# Shaping an antibody against a Desulfovibrio piger phage protein

The target is a phage ABA sandwich domain-containing protein from Desulfovibrio piger, and the sequence here may be just one domain of it. The binding site is largely helical, bordered by loops and a little strand, and mixes hydrophobic side chains with acidic ones.

Target sequence: MATQDAFKNEMSEENLVDAGLAAIFGWTDIEQTDFGAVVGKSPETCCTENIPRPSKNIASFHTLLKRAVKERKLNIRLAWDDGFFVQADDGVYVATDTEQSLLKAGASAIHAVLSMYDDVPAAQNTEHTENGEEL

The binder is an antibody Fv, starting from: VH: EVQLVESGGGLVQPGGSLRLSCAASGYTSILRYIHWVRQAPGKGLEWVARVYPLKNNESYNQKFKGRFTLSVDNSKNTAYLQMNSLRAEDTAVYYCARNLLNWWGQGTLVTVSS VL: DIQMTQSPSSLSASVGDRVTITCRSSQSILSSNGRNLLHWYQQKPGKAPKLLIYTASNLASGVPSRFSGSGSGTDFTLTISSLQPEDFATYFCSQVYTLPYTFGQGTKVEIK

Predicted starting complex, target first:
């Protein structure tokens, strides 16, 4: 049996995907509340808020898709064949998912590609413009 | 702060088995790719395997075909490397790393010797 | 598999010197979205590798600006503009373009 704390805080697959995407886009202190909400510290407001839920909410999914295509240059392909098939492709890595929910399939496929690169904060790169030229 | 902690290394005889663990912590460790990379004493680095934990999507260096198996426990944010049929040439420090080999743990030593 | 060849295998240099290490891949590692999927690492004795440069030319967090990377396709260069005593280490390149990921054999940098 895992620890009692681990079981109390176990997230569903949808919560894990959405939490992972939130972290990729700069959210911190992400946790699931006792009532099942997933919250974190917003990179924009610096306040604790519900994270975006692209696996569950169409407006959040549209925002994710826009960022994936425009900022991260992903190619996204959608199909239906006894389920929603989504393919995300960054020119090197290709991830697919098939689910009965388009939003879940899309969030999962996009997360799988984006999580390859998520260890380098963009904020430190912009901060070091002066430090890259500091001497 | 992101931390990767390897454990499970030790001394084992040829033909034996060990299971290594890579536990990840921190908010940025949710649903991330985990790799194993090894380094024999005085030698270079060799990629062993990768897993995407959400779908248990595993990839292996063909050099280790059939002897090494990855698994994941998402509730603990931990990946495991099961190493079987160990040989002297498997003696190395085994590192876990995340994403595209961006963050590395400190490694765990596996010594295969009679 | 993509083979990664570093040059030189070792070098000795003085504090303040400009140091250049090269890495060649056996095939192009430039992705279709314009990224060169080549990382540079520093490894000190008894320590894990530390990322210096990601995707050929991007400086990793906390890495001093004297480190830089350049190159594209198959030919890549790590440059240390003014070598410091703490830069004694072995340096590795790695392609992260296709499985299995592979590493150069390493370049040991010694301070005279």
């Amino acid at each position: 049996m895992a620890t009692q704390d681990a079981f109390k805080n176990e997230m569903s697959e949808e919560n894990l995907v959405d939490a992972g995407l939130a972290a990729i886009f700069g959210w911190t202190d992400i946790e699931q509340t006792d009532f099942g909400a997933v919250v974190g510290k917003s990179p924009e407001t610096c306040c604790t808020e519900n994270i975006p839920r692209p696996s569950k909410n169409i407006a959040s999914f549209h925002t994710l898709l826009k960022r994936a295509v425009k900022e991260r240059k992903l190619n996204i392909r959608l199909a239906w064949d006894d389920g929603f098939f989504v393919q995300a492709d960054d020119g090197v890595y290709v991830a697919t998912d098939t689910e009965q929910s388009l939003l879940k399939a899309g969030a999962s496929a996009i997360h799988a590609v984006l999580s390859m690169y998520d260890d380098v904060p963009a904020a430190q790169n912009t901060e070091h413009t002066e430090n890259g030229e500091e001497l | 702060e992101v931390q990767l902690v390897e454990s499970g290394g030790g001394l084992v005889q040829p033909g034996g088995s060990l299971r290594l663990s890579c536990a990840a912590s921190g908010y940025t460790s949710i649903l991330r790719y985990i790799h194993w990379v090894r380094q024999a004493p005085g030698k270079g680095l060799e990629w062993v395997a990768r897993v995407y934990p959400l779908k248990n999507n595993e990839s292996y260096n063909q050099k280790f075909k059939g002897r090494f198996t990855l698994s994941v426990d998402n509730s603990k944010n931990t990946a495991y490397l099961q190493m079987n049929s160990l040989r002297a040439e498997d003696t190395a420090v085994y590192y876990c790393a995340r994403n595209l080999l961006n963050w590395w743990g400190q490694g765990t030593l596996v010594t295969v010797s009679s | 598999d993509i083979q990664m060849t570093q040059s030189p295998s070792s070098l000795s240099a003085s504090v303040g010197d400009r140091v250049t290490i090269t890495c060649r891949s056996s095939q192009s590692i430039l992705s279709s979205n314009g990224r060169n999927l080549l990382h540079w690492y520093q490894q000190k004795p008894g320590k894990a590798p530390k990322l210096l440069i990601y995707t050929a030319s991007n400086l990793a967090s906390g890495v001093p600006s004297r480190f830089s990377g350049s190159g594209s396709g198959t030919d890549f260069t790590l440059t240390i503009s003014s070598l410091q005593p703490e830069d004694f280490a072995t340096y590795f390149c790695s392609q992260v373009y296709t499985l299995p990921y592979t590493f150069g054999q390493g370049t040991k940098v010694e301070i005279k």

Binder residues are marked VH or VL and numbered sequentially along each chain; all others belong to the target. Every structure and binding change described here is computed, not measured in a lab. Each step edits the best design so far and is compared with it.

## Step 1: VH W103L + VL Y97L

Q: After VH W103L + VL Y97L, is the binder predicted to hold the target more or less avidly?

A: More avidly, it seems, and both edits are carried forward.

VH W103 in CDR-H3 lies against D119 and hydrogen-bonds to its backbone, whereas leucine makes no lasting contact. In CDR-L3, the leucine replacing VL Y97 only grazes V92, which the tyrosine rested on. The binder shifts, and VH L100 loses its backbone hydrogen bond with M116. These losses do not explain the gain.

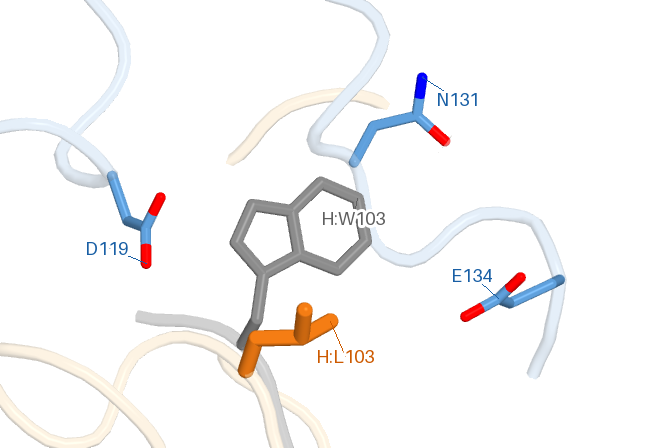
VH W103L near target D119, with the old side chain gray, the new one orange and target residues blue. The close-ups each come from a single predicted structure, whose polar contacts are dashed; the discussion ignores those that don't recur across predictions.

## Step 2: VH T28A + R32Y + Y33F + N56G

Q: Does the VH T28A + R32Y + Y33F + N56G variant show enhanced predicted affinity?

A: No, it is greatly diminished, and the edits are dropped.

The variant cannot be placed reliably, so only the old contacts offer clues. In CDR-H1, VH R32 forms a salt bridge with D118, which neutral tyrosine cannot reproduce. VH Y33 nestles among Y93, A112, S115 and M116 and hydrogen-bonds to the A112 backbone, using a hydroxyl that phenylalanine lacks. These are likelier causes than the edits at VH T28, which just brushes A23, or VH N56, which has no stable contact.

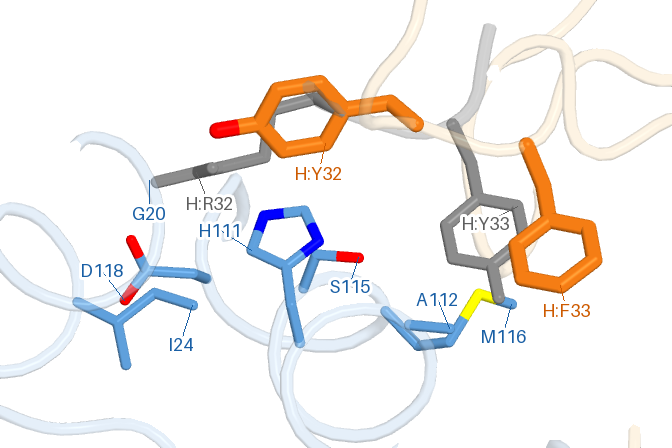
VH Y33F + R32Y beside target A112, S115, M116 and D118.

## Step 3: VH Y33H + N99E + VL N33I + R35K

Q: Which word fits the modelled binding of VH Y33H + N99E + VL N33I + R35K: stronger or weaker?

A: Weaker, by a wide margin. Nothing is kept.

No trustworthy complex emerges. VH N99 in CDR-H3 hydrogen-bonds to D119 and the S115 backbone, and glutamate there may be repelled by D118 and D119. Histidine is shorter and more polar than VH Y33. In CDR-L1, isoleucine's side chain cannot make VL N33's hydrogen bond to the D90 backbone, while VL R35 has only a glancing contact with Y117 to lose. Any of these edits could contribute.

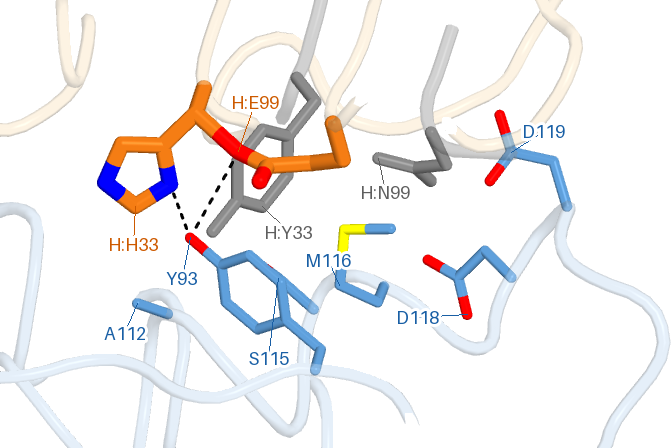
VH Y33H + N99E with target A112, S115, M116, D118 and D119.

## Step 4: VH L31G + L100Y + VL N33R + S61K

Q: Does VH L31G + L100Y + VL N33R + S61K reduce the binder's predicted affinity?

A: Yes, it seems to fall sharply, and the set is discarded.

The variant's position on the target is uncertain. Glycine removes the CDR-H1 side chain that touches L16, V17 and H111. Tyrosine may be too bulky where VH L100 fits against M116 and Y117, and arginine may overreach where VL N33 meets the D90 backbone. VL S61 in CDR-L2 hardly reaches P121. The effects cannot be separated.

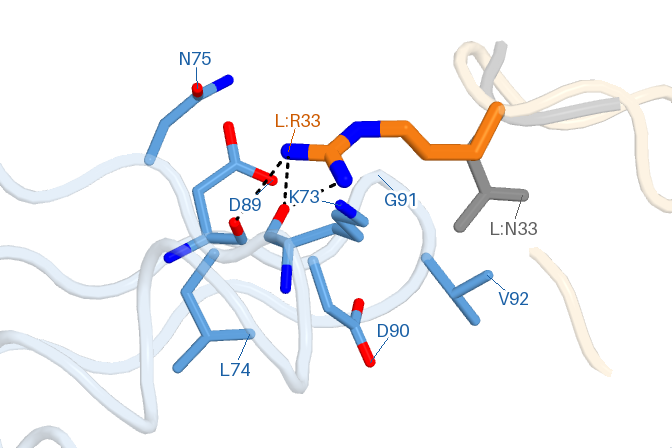
VL N33R near target D89, D90, G91 and V92.

## Step 5: VL S31K + Y101G

Q: After VL S31K + Y101G, is binding expected to be more or less avid?

A: Less avid, it seems, so neither edit stays.

Lysine at VL 31 in CDR-L1 keeps the serine's contact with V92. Glycine at VL 101 in CDR-L3 gives up a faint contact with M116. The binder moves: VH L54 gains V17 and VH N99 gains M116, but VH Y33 no longer presses against A112. The VL Y101 ring may help brace the binding loops, though the contacts do not settle this.

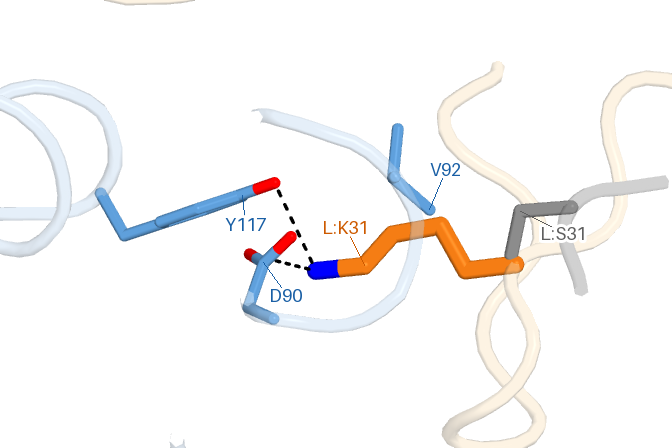
VL S31K beside target D90, V92 and Y117.

## Step 6: VH L100S + VL S32P

Q: Does the VH L100S + VL S32P variant show enhanced computed affinity?

A: No, it is diminished, and the best design so far stands.

VH L100 sits against M116 and Y117, while the smaller, polar serine scarcely reaches M116. Proline at VL 32 in CDR-L1 still touches G91 but loses the hydrogen bond to its backbone. As the binder resettles, VH Y33 parts from Y93. Both the lost hydrophobic contact and the lost hydrogen bond are plausible costs.

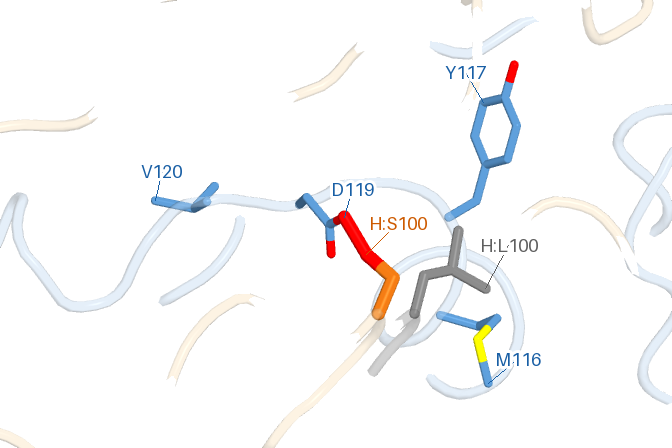
VH L100S next to target M116 and Y117.

## Step 7: VH Y27H + L31Y + L54K + VL R35F

Q: Is the predicted binding of VH Y27H + L31Y + L54K + VL R35F stronger or weaker?

A: Much weaker, and none of the edits is retained.

The modelling finds no dependable arrangement. Tyrosine at VH 31 may crowd the space beside L16, V17 and H111. Lysine at VH 54 in CDR-H2 might pair with E13, which the leucine touches, but any benefit is hidden. Histidine shrinks the VH Y27 ring that rests on target T28, and VL R35F removes a positive charge near Y117. No single cause stands out.

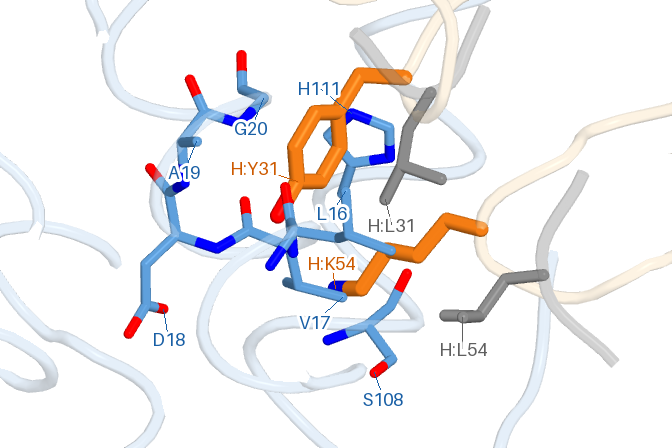
VH L31Y + L54K, laid onto the earlier design's pose, with target L16, V17, G20 and H111.

## Step 8: VH R32N + R98E + N99F + VL Y101R

Q: Does VH R32N + R98E + N99F + VL Y101R lower the modelled affinity?

A: Yes, it appears to drop steeply, and the edits are set aside.

This variant also lacks a reliable placement. VH R32 pairs with D118, and VH R98 in CDR-H3 with D119. Neutralizing one arginine and reversing the other's charge probably suits this acidic loop poorly. Phenylalanine adds bulk at VH 99 without asparagine's hydrogen bonds, and VL Y101R puts a charge near hydrophobic M116.

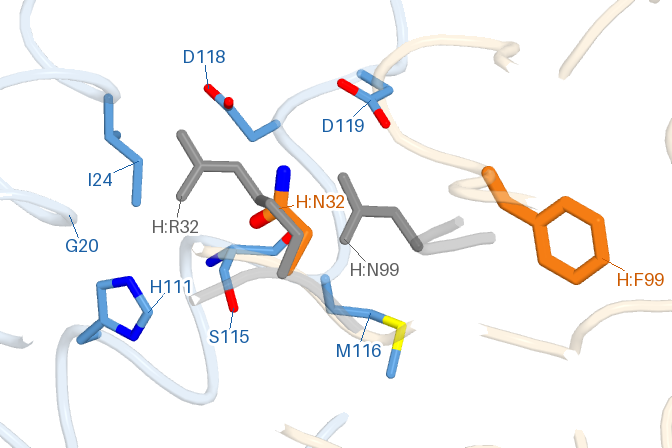
VH R32N + N99F, laid onto the earlier design's pose, with target S115, M116, D118 and D119.

## Step 9: VH Y52S + VL S61T

Q: After VH Y52S + VL S61T, does the modelled binder hold on more or less avidly?

A: Far less avidly, it seems. Both edits are rejected.

No clear binding mode is found. VH Y52 in CDR-H2 lays its ring against H111 and A112 and hydrogen-bonds to H111. Serine keeps a hydroxyl but has neither the ring nor the reach. VL S61T is a mild change at the interface's edge near P121, so losing the tyrosine is the likelier cause.

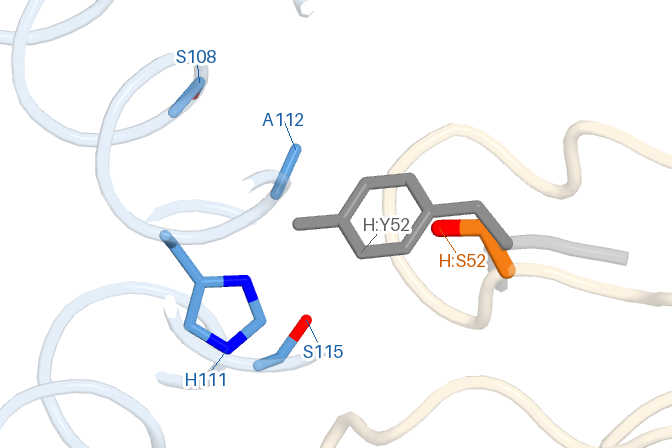
VH Y52S facing target H111 and A112.

## Step 10: VH N99S

Q: Does the VH N99S variant show enhanced predicted affinity?

A: Yes, enhanced, and it becomes the best design so far.

Asparagine hydrogen-bonds to D119 and the S115 backbone. Serine instead tucks against Y117 and D118 and hydrogen-bonds to D118. The binder shifts, bringing VH Y27 to E31 and VH T28 to A19 and I30, while VH L31 loses its packing with V17 and H111. This lone edit earns the credit, perhaps because a small polar side chain lets CDR-H3 seat more closely.

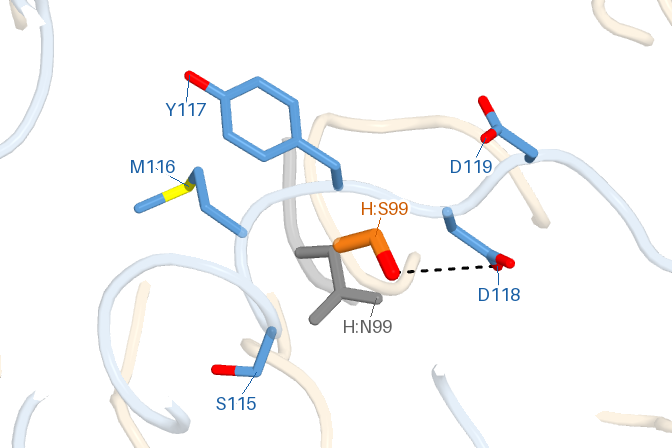
VH N99S among target S115, Y117, D118 and D119.

## Step 11: VH S99R + L100Y

Q: Stronger or weaker: which describes the computed binding of VH S99R + L100Y?

A: Considerably weaker, so VH S99 and L100 remain.

Arginine does form a salt bridge with D118 and a hydrogen bond to the Y117 backbone. However, tyrosine at VH 100 keeps only Y117, losing both the packing and the backbone hydrogen bond that leucine now has with M116. The binder moves, pulling VH Y27 from M11 and I30, and VH T28 from A19. The extra bulk in CDR-H3 probably costs more than the salt bridge returns.

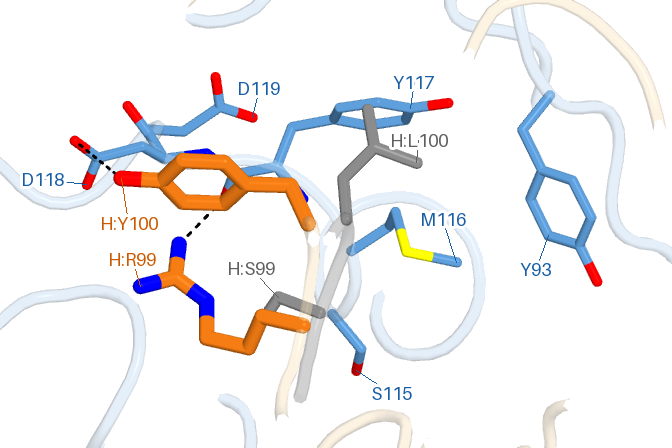
VH S99R + L100Y against target M116, Y117 and D118.

## Step 12: VH Y52T + R98Y

Q: Does VH Y52T + R98Y reduce the expected affinity?

A: Yes, it seems to decrease greatly, and neither edit is kept.

The variant has no convincing placement. Threonine, like serine in step 9, is probably too short to replace VH Y52, which here hydrogen-bonds to H111 and the A112 backbone. Tyrosine at VH 98 cannot keep the arginine's salt bridge, now with D118. Either loss could be responsible.

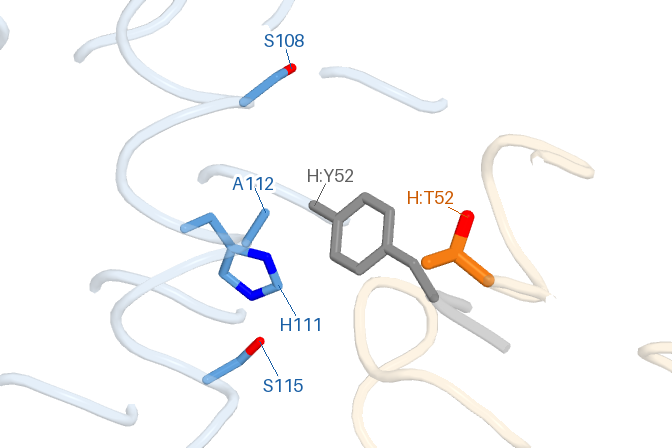
VH Y52T near target H111 and A112.

## Step 13: VL L37Y

Q: After VL L37Y, is the binder predicted to bind more or less avidly?

A: More avidly, it seems, and the edit is carried forward.

VL L37 in CDR-L1 touches V92. Tyrosine keeps that contact, extends to Y117 and hydrogen-bonds to it, while VL L97 also settles against V92. With no other edit present, the gain belongs to this one, probably because a longer, hydroxyl-tipped ring can span the two target loops.

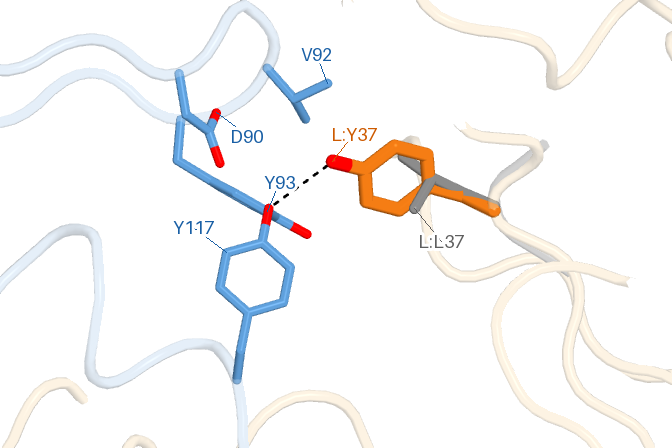
VL L37Y with target V92, Y93 and Y117.

## Step 14: VH L31G + L54V + VL L97Y + T98S

Q: Does the VH L31G + L54V + VL L97Y + T98S variant show enhanced modelled affinity?

A: Yes, enhanced, and all the edits are adopted.

Glycine at VH 31 gives up contact with L16 and G20 and only skims H111 and S115. Valine at VH 54 touches E13 in place of L16, V17 and H111. VL 97 returns to tyrosine, still against V92, and VL 98 makes no lasting contact either way. CDR-H1 rearranges: VH I30 reaches M11, and VH Y27 trades M11 and E31 for target T28 and D29. Smaller side chains may allow this repacking, but no edit can be credited alone. VH L31G also appeared in step 4, so that loss may reflect its companion edits or the earlier background.

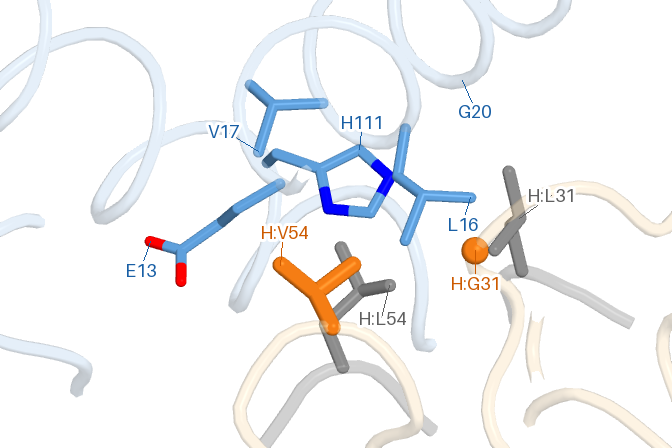
VH L54V + L31G alongside target E13, L16, V17, G20 and H111.

## The resulting design

The step 14 design is the best overall, with a confidently modelled interface and far better predicted binding than the start. It carries VH L31G + L54V + N99S + W103L and VL L37Y + T98S.

Final sequence: VH: EVQLVESGGGLVQPGGSLRLSCAASGYTSIGRYIHWVRQAPGKGLEWVARVYPVKNNESYNQKFKGRFTLSVDNSKNTAYLQMNSLRAEDTAVYYCARSLLNLWGQGTLVTVSS VL: DIQMTQSPSSLSASVGDRVTITCRSSQSILSSNGRNYLHWYQQKPGKAPKLLIYTASNLASGVPSRFSGSGSGTDFTLTISSLQPEDFATYFCSQVYSLPYTFGQGTKVEIK

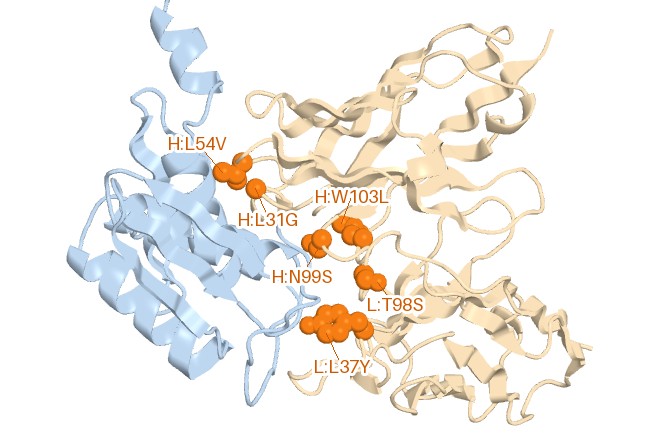
The whole final complex, with the target pale blue, the binder pale orange and side chains that differ from the start as orange spheres.

## What the target wants from a binder

The predictions favor tyrosines at VH 33 and VH 52 against the helix bearing H111 and A112, with leucine at VH 100 against Y93, M116 and Y117. They favor positive charge opposite the acidic patches: VH R32 and R98 at D118, and VH K55, never edited, at E13, D97 and E99.

The clearest evidence supports a small hydrogen-bonding serine at VH 99 and a tyrosine at VL 37 reaching from V92 to Y117, since each improves predicted binding alone. Around these, VH Y27 and I30 cover the target's N-terminal region, while VL N33, V96, Y97 and Y101 hold the loop from D90 to Y93. VH 31 and VH 54 can be small.

The predictions disfavor replacing the VH 33 and VH 52 tyrosines, removing the arginines or adding negative charge near D118 and D119, putting bulky residues at VH 99, and exchanging VH L100 for serine or tyrosine. These warnings all come from combined edits, so they are less certain for any one position.